# Editing a minibinder against a Branchiibius polyketide cyclase

The target was a polyketide cyclase from Branchiibius, possibly a single domain of the protein. Its binding site was a largely hydrophobic surface formed by helices, strands and loops.

Target sequence: MRRQVAVRGDAPLEVAWHRYVDLDAWPDWSPQIRGVLCDQRTLAPGLRGTVQGLLGVGVPFEVLSVDTAARQWVWRASLLGSAVEMTHLLRTDGDQTVATLIAEGPAIVVLPYLPLATVALGRLTRA

Starting binder, 65 residues: DSYREFMARKRRELAELREELRRDPGSEDAKLRLLRLFSEVMLRVFKRLIEEEPGGEIEYREEDE

The predicted pose of the binder on its target:
């Protein structure tokens, strides 16, 4: 299943982008993330770590690509042998920032994830 | 069921399912029940956040493959 959501907010694009790049910031805007276990704290291609998620469950992840010029990055999270691939884009639209997420994976995971992701993107783009 | 009671129950269910999978790592039934458990928790967390979150603009776009 592949689904897309987009959220608008007043944060400057550079601020929202830094919230993606700084792994220590992830718990501040993503309600399902309590922390990130990773040797590096800055987003980079090939980076691997574990998201400390809901119910205290660790979710392994890998960053597949980071394109700073396009304001796009892609990562994959694995749960019980199932993977969800997530593509993030930022663009400006007037004085607002639009954060887009494209999620691809099993419907049982993607469908309930999208509502949470919408809340997270709202926080990501809040000034 | 209060949010706290719900989460406590789901933690217990998780512990039971993880033990089932430890004894039988190939159980497709236990794997599906665990995925369903996480789906339920995600939706319950979303419900709580909506009830507490101040209004904001959210724009949805659906895209088929």
């Amino acid at each position: 299943m592949r689904r897309q959501v987009a959220v608008r907010g007043d944060a400057p694009l550079e601020v929202a982008w830094h919230r993606y790049v700084d792994l220590d910031a992830w718990p501040d805007w993503s309600p399902q993330i309590r922390g990130v276990l990773c040797d590096q704290r800055t987003l980079a291609p090939g980076l691997r770590g574990t998201v400390q998620g809901l119910l205290g469950v660790g979710v392994p992840f890998e960053v597949l690509s980071v394109d700073t010029a396009a304001r796009q990055w892609v990562w994959r999270a694995s749960l019980l042998g199932s993977a969800v691939e997530m593509t993030h884009l930022l663009r400006t639209d007037g004085d607002q920032t639009v954060a887009t997420l494209i999620a691809e994976g099993p419907a049982i995971v993607v469908l309930p994830y999208l509502p949470l992701a919408t809340v997270a993107l709202g926080r990501l783009t809040r000034a | 069921d209060s949010y706290r009671e719900f989460m406590a129950r789901k933690r217990r269910e998780l512990a039971e399912l993880r033990e089932e999978l430890r004894r039988d790592p190939g159980s497709e039934d236990a794997k599906l029940r665990l995925l369903r458990l996480f789906s339920e928790v995600m939706l319950r967390v979303f419900k709580r956040l909506i009830e507490e979150e101040p209004g904001g603009e959210i724009e949805y776009r659906e895209e088929d493959e």

The binder laid its second helix across this site, while its first helix touched the target's Leu55 and its tail ran alongside. All structures and binding outcomes here are computed predictions, with no experimental affinity measurements behind them. Each step edited the best design so far, called the reference.

## Step 1: Arg36 to Phe, Arg61 to Asp

With these edits, the binder was predicted to hold the target just as firmly. On the second helix, Phe36 packed against the target's Ile108, which arginine had only grazed. In the tail, Asp61 removed a like-charge pairing with the target's Arg91 but found no steady partner. Neither edit was kept.

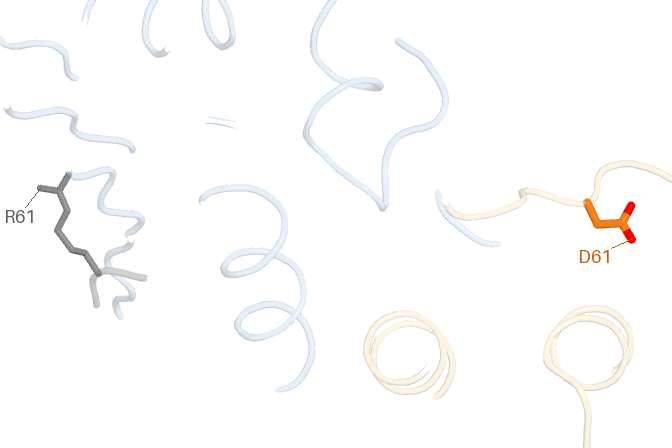
Arg61 to Asp, old side chain gray and new orange, with no target residue (otherwise blue) near enough to draw. In every panel, a dashed line is a polar contact in that particular model; the text goes by what most predictions agree on, which may be fewer bonds.

## Step 2: Met7 to Leu, Tyr60 to Gly

Carrying this pair, the binder was expected to bind as before. On the first helix, Leu7 loosened methionine's contact with the target's Leu55. Gly60 gave up tyrosine's packing on the target's Val5 and Thr118, suggesting that this tail contact mattered little. The reference stood.

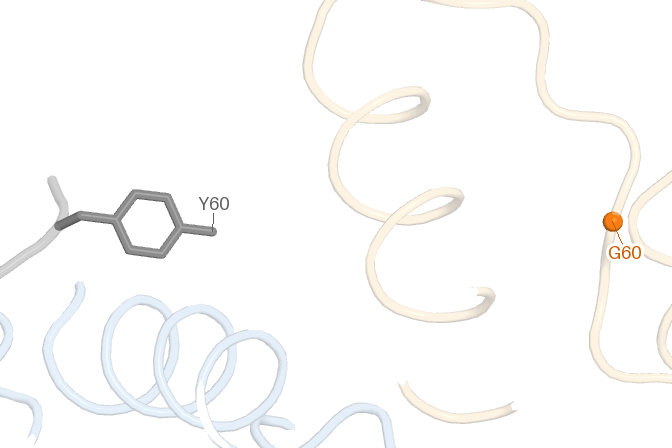
Tyr60 to Gly, with no target residue close enough to show.

## Step 3: Leu35 to Ile, Leu49 to Ala

Computationally, this binder compared unfavorably with the reference. Both positions lay on the second helix. Ile35 still touched the target's Ile108 but traded Leu79 for Leu80, while Ala49 left the target's Pro31 for Val119. Altered branching or lost bulk could have spoiled the fit, and both edits were dropped.

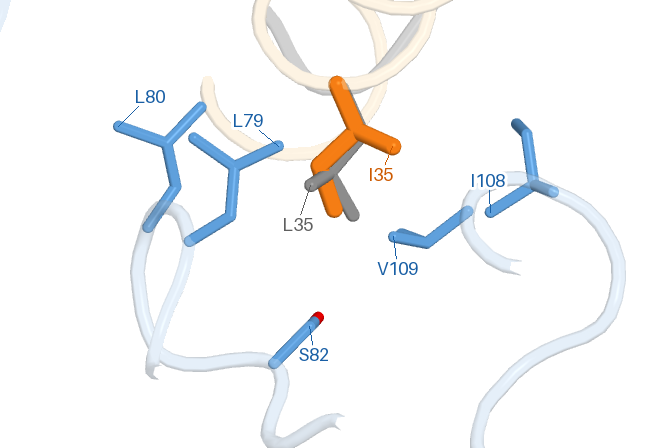
Leu35 to Ile beside the target's Leu79, Leu80 and Ile108.

## Step 4: Lys31 to Arg, Leu49 to Ile

Modelled with the target, this variant seemed a stronger binder. Lys31, on the second helix, had only brushed the target's Leu80. Arg31 packed against that residue and hydrogen-bonded to its backbone and to the target's Ser82, as a long side chain with several donors can. Ile49 kept leucine's contact with the target's Pro31 and added Val119. Either could have helped, and both entered the reference.

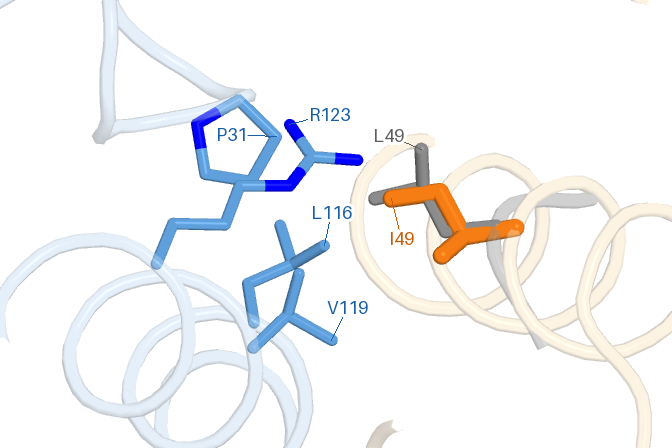
Leu49 to Ile among the target's Pro31, Leu116, Val119 and Arg123.

## Step 5: Phe38 to Met, Tyr60 to Asn

Relative to the reference, this design probably bound better in the model. Phe38, on the second helix, had rested on the target's Val57, Leu79 and Leu80. Met38 exchanged Leu80 for Leu54, which the binder's Met42 now also reached. A flexible chain may have settled among these aliphatic residues more easily than a rigid ring. Asn60 shed most of tyrosine's packing. Both edits were carried forward.

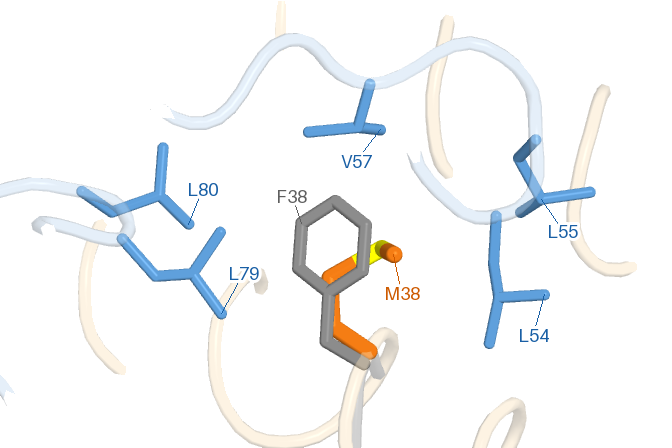
Phe38 to Met among the target's Leu54, Val57, Leu79 and Leu80.

## Step 6: Arg11 to Leu, Phe46 to Trp

With these edits, the binder's predicted hold was about the same. Leu11, on the first helix, packed on the target's Leu55 as arginine had, so charge seemed unnecessary there. Trp46, on the second helix, retained the target's Pro115 and Leu116 but lost Val119. The larger ring appeared tolerable, but neither edit was adopted.

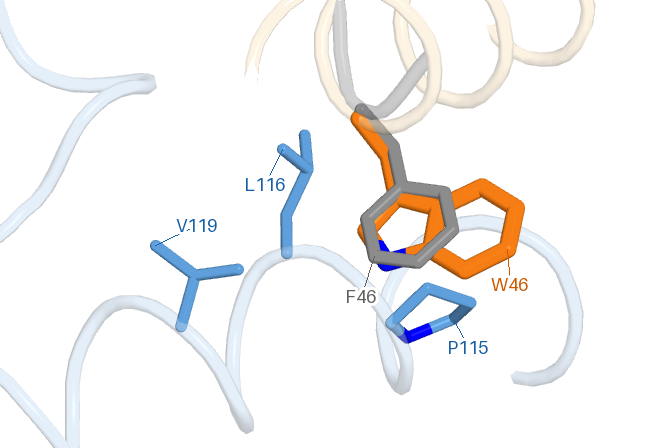
Phe46 to Trp against the target's Pro115, Leu116 and Val119.

## Step 7: Ile49 to Leu, Glu65 to Gln

The binder bearing this pair was expected to bind as readily as before. Leu49 kept the target's Pro31 and lost Val119. At the tail's tip, Gln65 touched the target's Arg3, where glutamate had lacked a steady contact. Unless these effects cancelled, Arg31 had probably supplied most of the gain in step 4. The reference was unchanged.

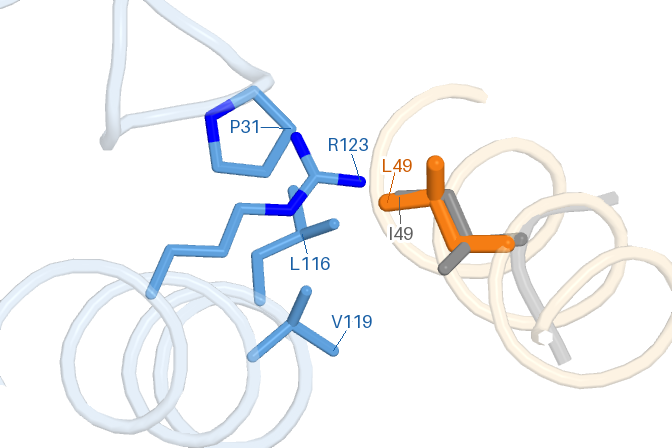
Ile49 to Leu near the target's Pro31 and Val119.

## Step 8: Ser39 to Ile, Phe46 to Leu

Computationally, this binder compared very unfavorably with the reference. Ser39, midway along the second helix, had hydrogen-bonded to the backbone of the target's Ile108; isoleucine could only pack there. Leu46 lost the target's Val119, though Trp46 had done so harmlessly. The binder's Arg31, Met42 and Val45 also lost contacts, suggesting that added bulk at 39 or the missing ring at 46 had unsettled the helix. Both edits were discarded.

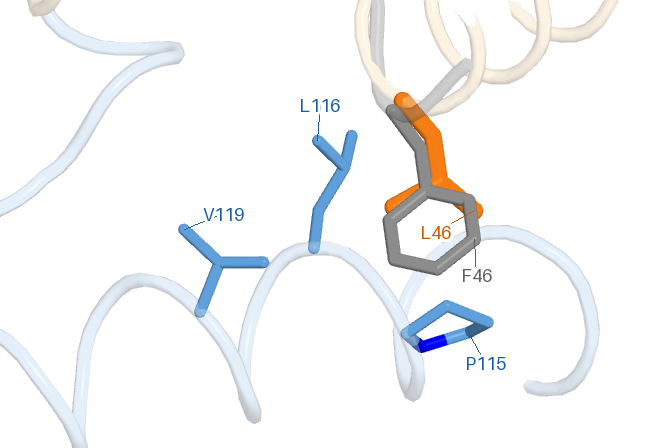
Phe46 to Leu beside the target's Pro115, Leu116 and Val119.

## Step 9: Leu34 to Ala, Glu63 to Val

In the modelled complex, this variant appeared to bind more strongly. Ala34, on the second helix, gave up most of leucine's packing on the target's Leu80. In the tail, Glu63 had grazed the target's Arg2 and Arg3, and Val63 merely grazed Gln4. The contacts did not explain the gain. This design became the reference.

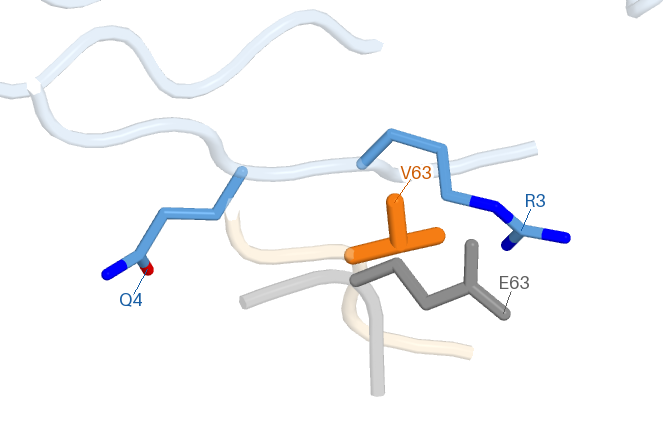
Glu63 to Val near the target's Arg3 and Gln4.

## Step 10: Ser2 to Pro, Val45 to Thr

Relative to the reference, predicted binding was probably the same. The binder's position 2 had no steady target contact in either form. Thr45, on the second helix, packed on the target's Leu54 and Leu116 just as the similarly shaped valine had. Neither edit was retained.

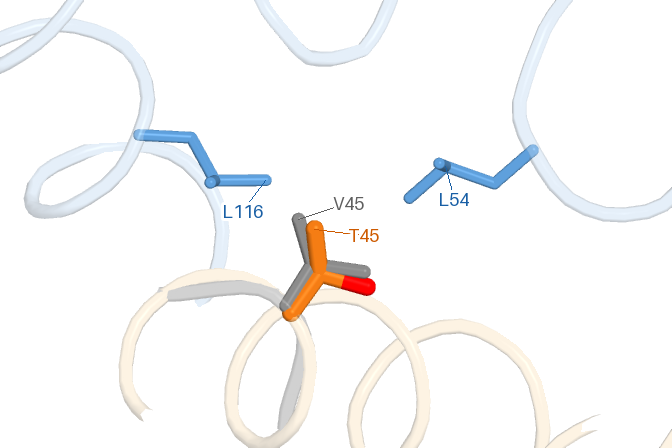
Val45 to Thr with the target's Leu54 and Leu116.

## Step 11: Arg18 to Ile, Val45 to Thr

With these edits, the modelled binder held on just as firmly. On the first helix, position 18 went from skimming the target's Gly56 to skimming Leu80. Thr45 again preserved valine's contacts, suggesting that a hydroxyl was acceptable when the shape was conserved. The reference stayed.

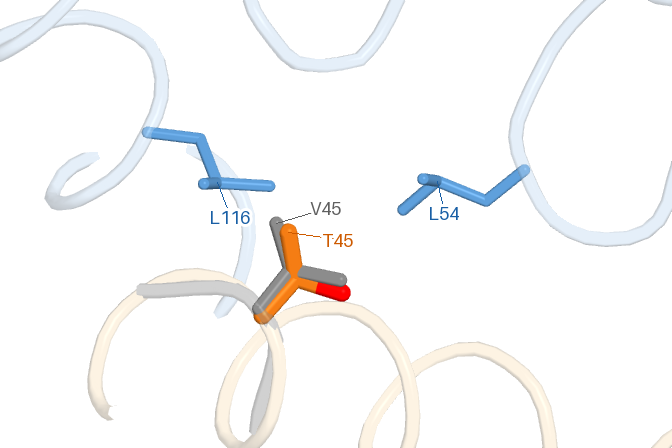
Val45 to Thr alongside the target's Leu54 and Leu116.

## Step 12: Ser39 to Ala, Asp64 to Val

Carrying this pair, the binder was predicted to bind as before. Ala39 lost the hydrogen bond to the target's Ile108 but stayed against Pro112, so small size seemed more important than the bond. In the tail, Val64 touched the target's Gln4 as aspartate had. Neither edit went forward.

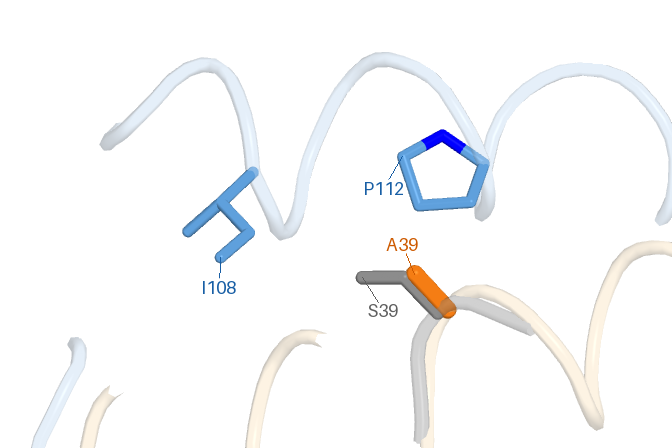
Ser39 to Ala next to the target's Ile108 and Pro112.

## Step 13: Arg61 to Ala, Asp64 to Ile

Computationally, this binder was comparable to the reference. Position 61 made only glancing contacts before and after. Ile64 kept the packing on the target's Gln4 and added a backbone-to-backbone hydrogen bond with it, to no evident benefit. The edits were set aside.

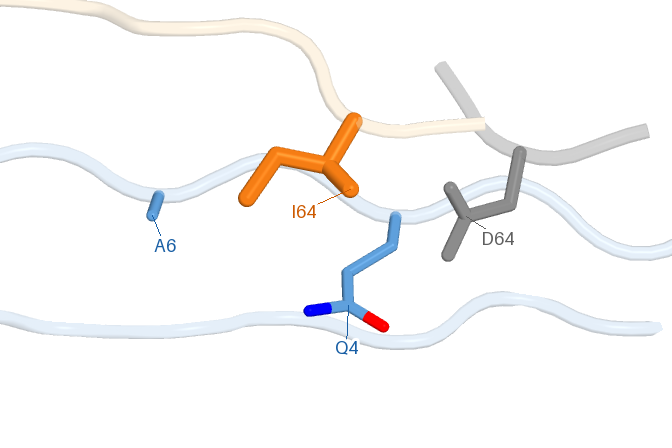
Asp64 to Ile near the target's Gln4 and Ala6.

## Step 14: Met7 to Val, Met38 to Phe

Modelled in complex, this variant seemed a weaker binder. Val7 largely withdrew from the target's Leu55, as Leu7 had without penalty. Phe38 kept the target's Leu54 and Val57 and added Leu79. Together with step 5, this suggested that methionine fitted better despite the ring's reach, although neither step isolated it. The reference stood.

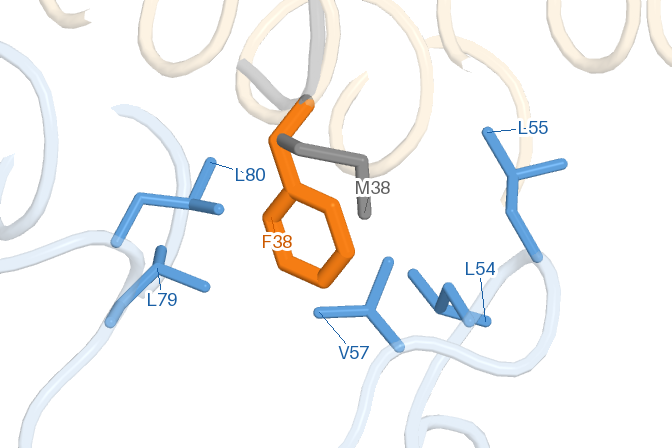
Met38 to Phe among the target's Leu54, Val57 and Leu79.

## Step 15: Arg31 to Met, Leu35 to Phe

Relative to the reference, this design was predicted to bind far worse. Met31 could not reproduce arginine's hydrogen bonds to the target's Leu80 and Ser82. Phe35 kept leucine's neighbors and added the target's Val109, while the binder's Leu43 came off the target's Pro112. Lost polar anchoring and crowding were both plausible causes. Neither edit survived.

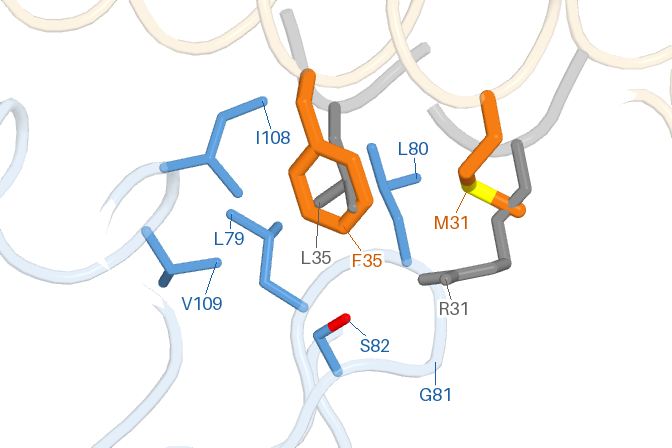
Arg31 to Met and Leu35 to Phe near the target's Leu79, Leu80, Ser82 and Ile108.

## Step 16: Glu62 to Ile, Asp64 to Tyr

With these tail edits, the binder's predicted grip was unchanged. Ile62 packed on the target's Thr118, where glutamate had only brushed Gln4 to Ala6, and Tyr64 left the target's Gln4. The binder's Arg61 gained hydrogen bonds to the target's Arg8. The tail apparently rearranged at little cost or benefit, and the reference remained.

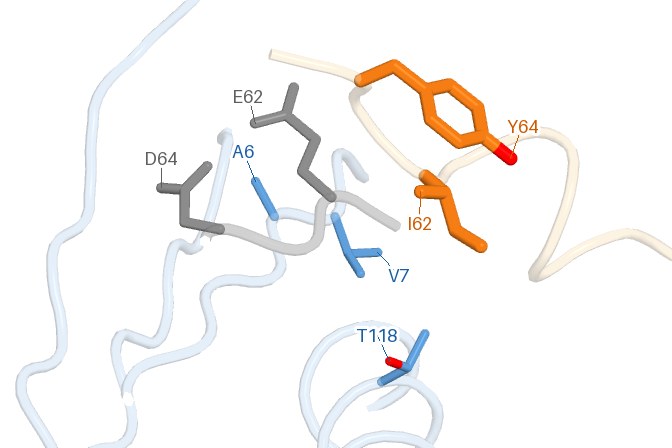
Glu62 to Ile and Asp64 to Tyr with the target's Ala6, Val7 and Thr118.

## Step 17: Ser39 to Ala, Asn60 to Arg

The binder bearing these edits was expected to bind as before. Ala39 again kept the target's Pro112 without the hydrogen bond to Ile108, supporting the view that the bond was dispensable. Arg60 lost asparagine's faint contacts with the target's Ala6 to Arg8. Neither edit was kept.

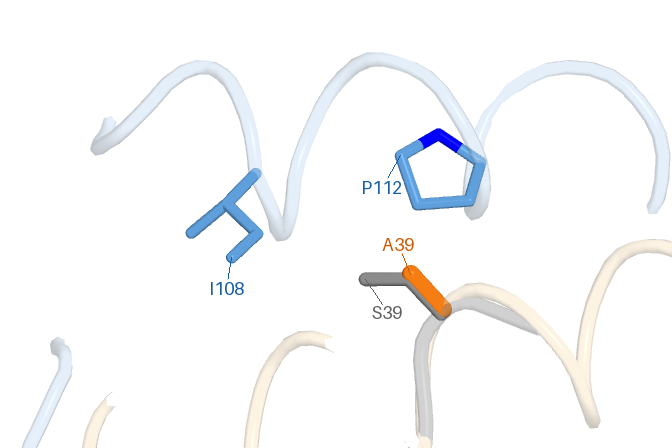
Ser39 to Ala beside the target's Ile108 and Pro112.

## Step 18: Arg31 to Phe, Arg36 to Val

Computationally, this binder fared far worse than the reference. It could not be placed reliably on the target, so its contacts were uncertain. Phenylalanine lacks the donors that Arg31 had offered the target's Leu80 and Ser82, whereas Arg36 had only grazed the target's Ile108. Position 31 was therefore the likelier cause. Both edits were dropped.

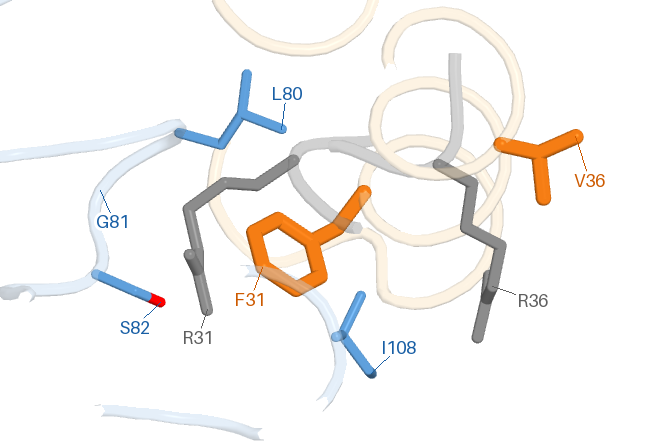
Arg31 to Phe and Arg36 to Val with the target's Leu80, Ser82 and Ile108.

## Step 19: Leu35 to Phe, Val41 to Ile

In the modelled complex, this variant seemed a much weaker binder. Phe35 gained the target's Val109 but lost Ser82. Ile41, on the second helix, packed on the target's Leu54 and Leu55 as valine had. The binder's Leu14, Met38 and Met42 all lost contacts, as though extra bulk had displaced the helices. Phe35, shared with step 15, was the main suspect. The reference stood.

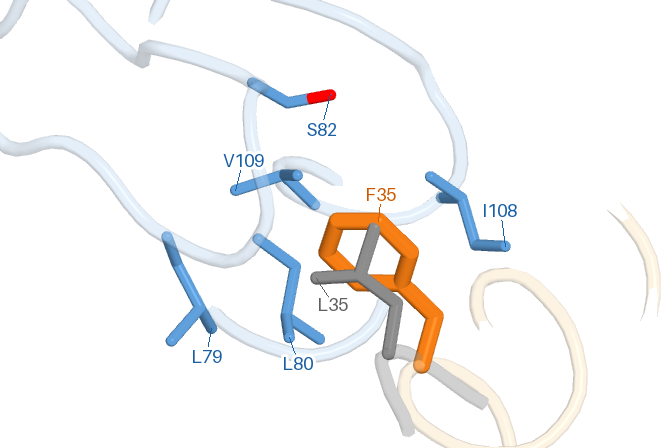
Leu35 to Phe among the target's Leu79, Leu80, Ser82, Ile108 and Val109.

## The final design

The best design came from step 9 and was predicted to bind far better than the start, with a confidently modelled interface. It carried Lys31 to Arg, Leu34 to Ala, Phe38 to Met, Leu49 to Ile, Tyr60 to Asn and Glu63 to Val.

Final binder: DSYREFMARKRRELAELREELRRDPGSEDARLRALRLMSEVMLRVFKRIIEEEPGGEIENREVDE

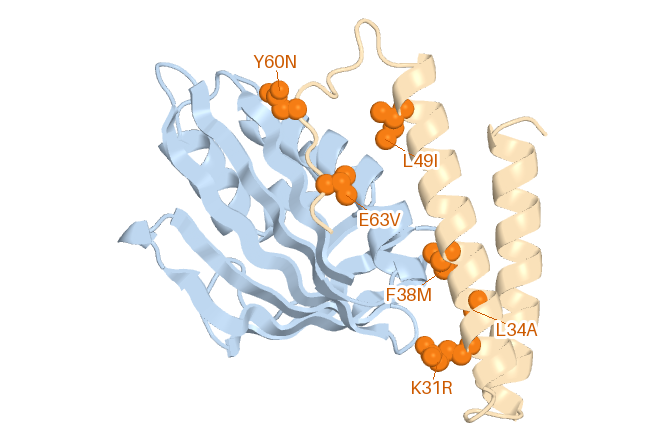
The final complex, target pale blue and binder pale orange, with side chains that differ from the start as orange spheres.

## What this target wants from a binder

The predictions favored a closely fitting, mostly hydrophobic second helix with a polar anchor, although paired edits left each residue's role an inference. They favored arginine at binder position 31, hydrogen-bonding to the target's Leu80 and Ser82; leucine at 35, against the target's Leu79 and Ile108; and flexible methionine at 38, against the target's Leu54 and Val57.

Binder position 39 suited a small serine or alanine beside the target's Pro112. Position 45 accepted valine or threonine, 46 an aromatic ring over the target's Pro115 and Leu116, and 49 isoleucine or leucine by the target's Pro31. The binder's Val41, Met42 and Leu43 completed this face, and its first helix covered the target's Leu55. The tail accepted varied chemistry, and added contacts there brought no clear predicted gain.

The predictions argued most strongly against a hydrophobic replacement for the binder's Arg31, phenylalanine at 35, and isoleucine at 39 combined with leucine at 46.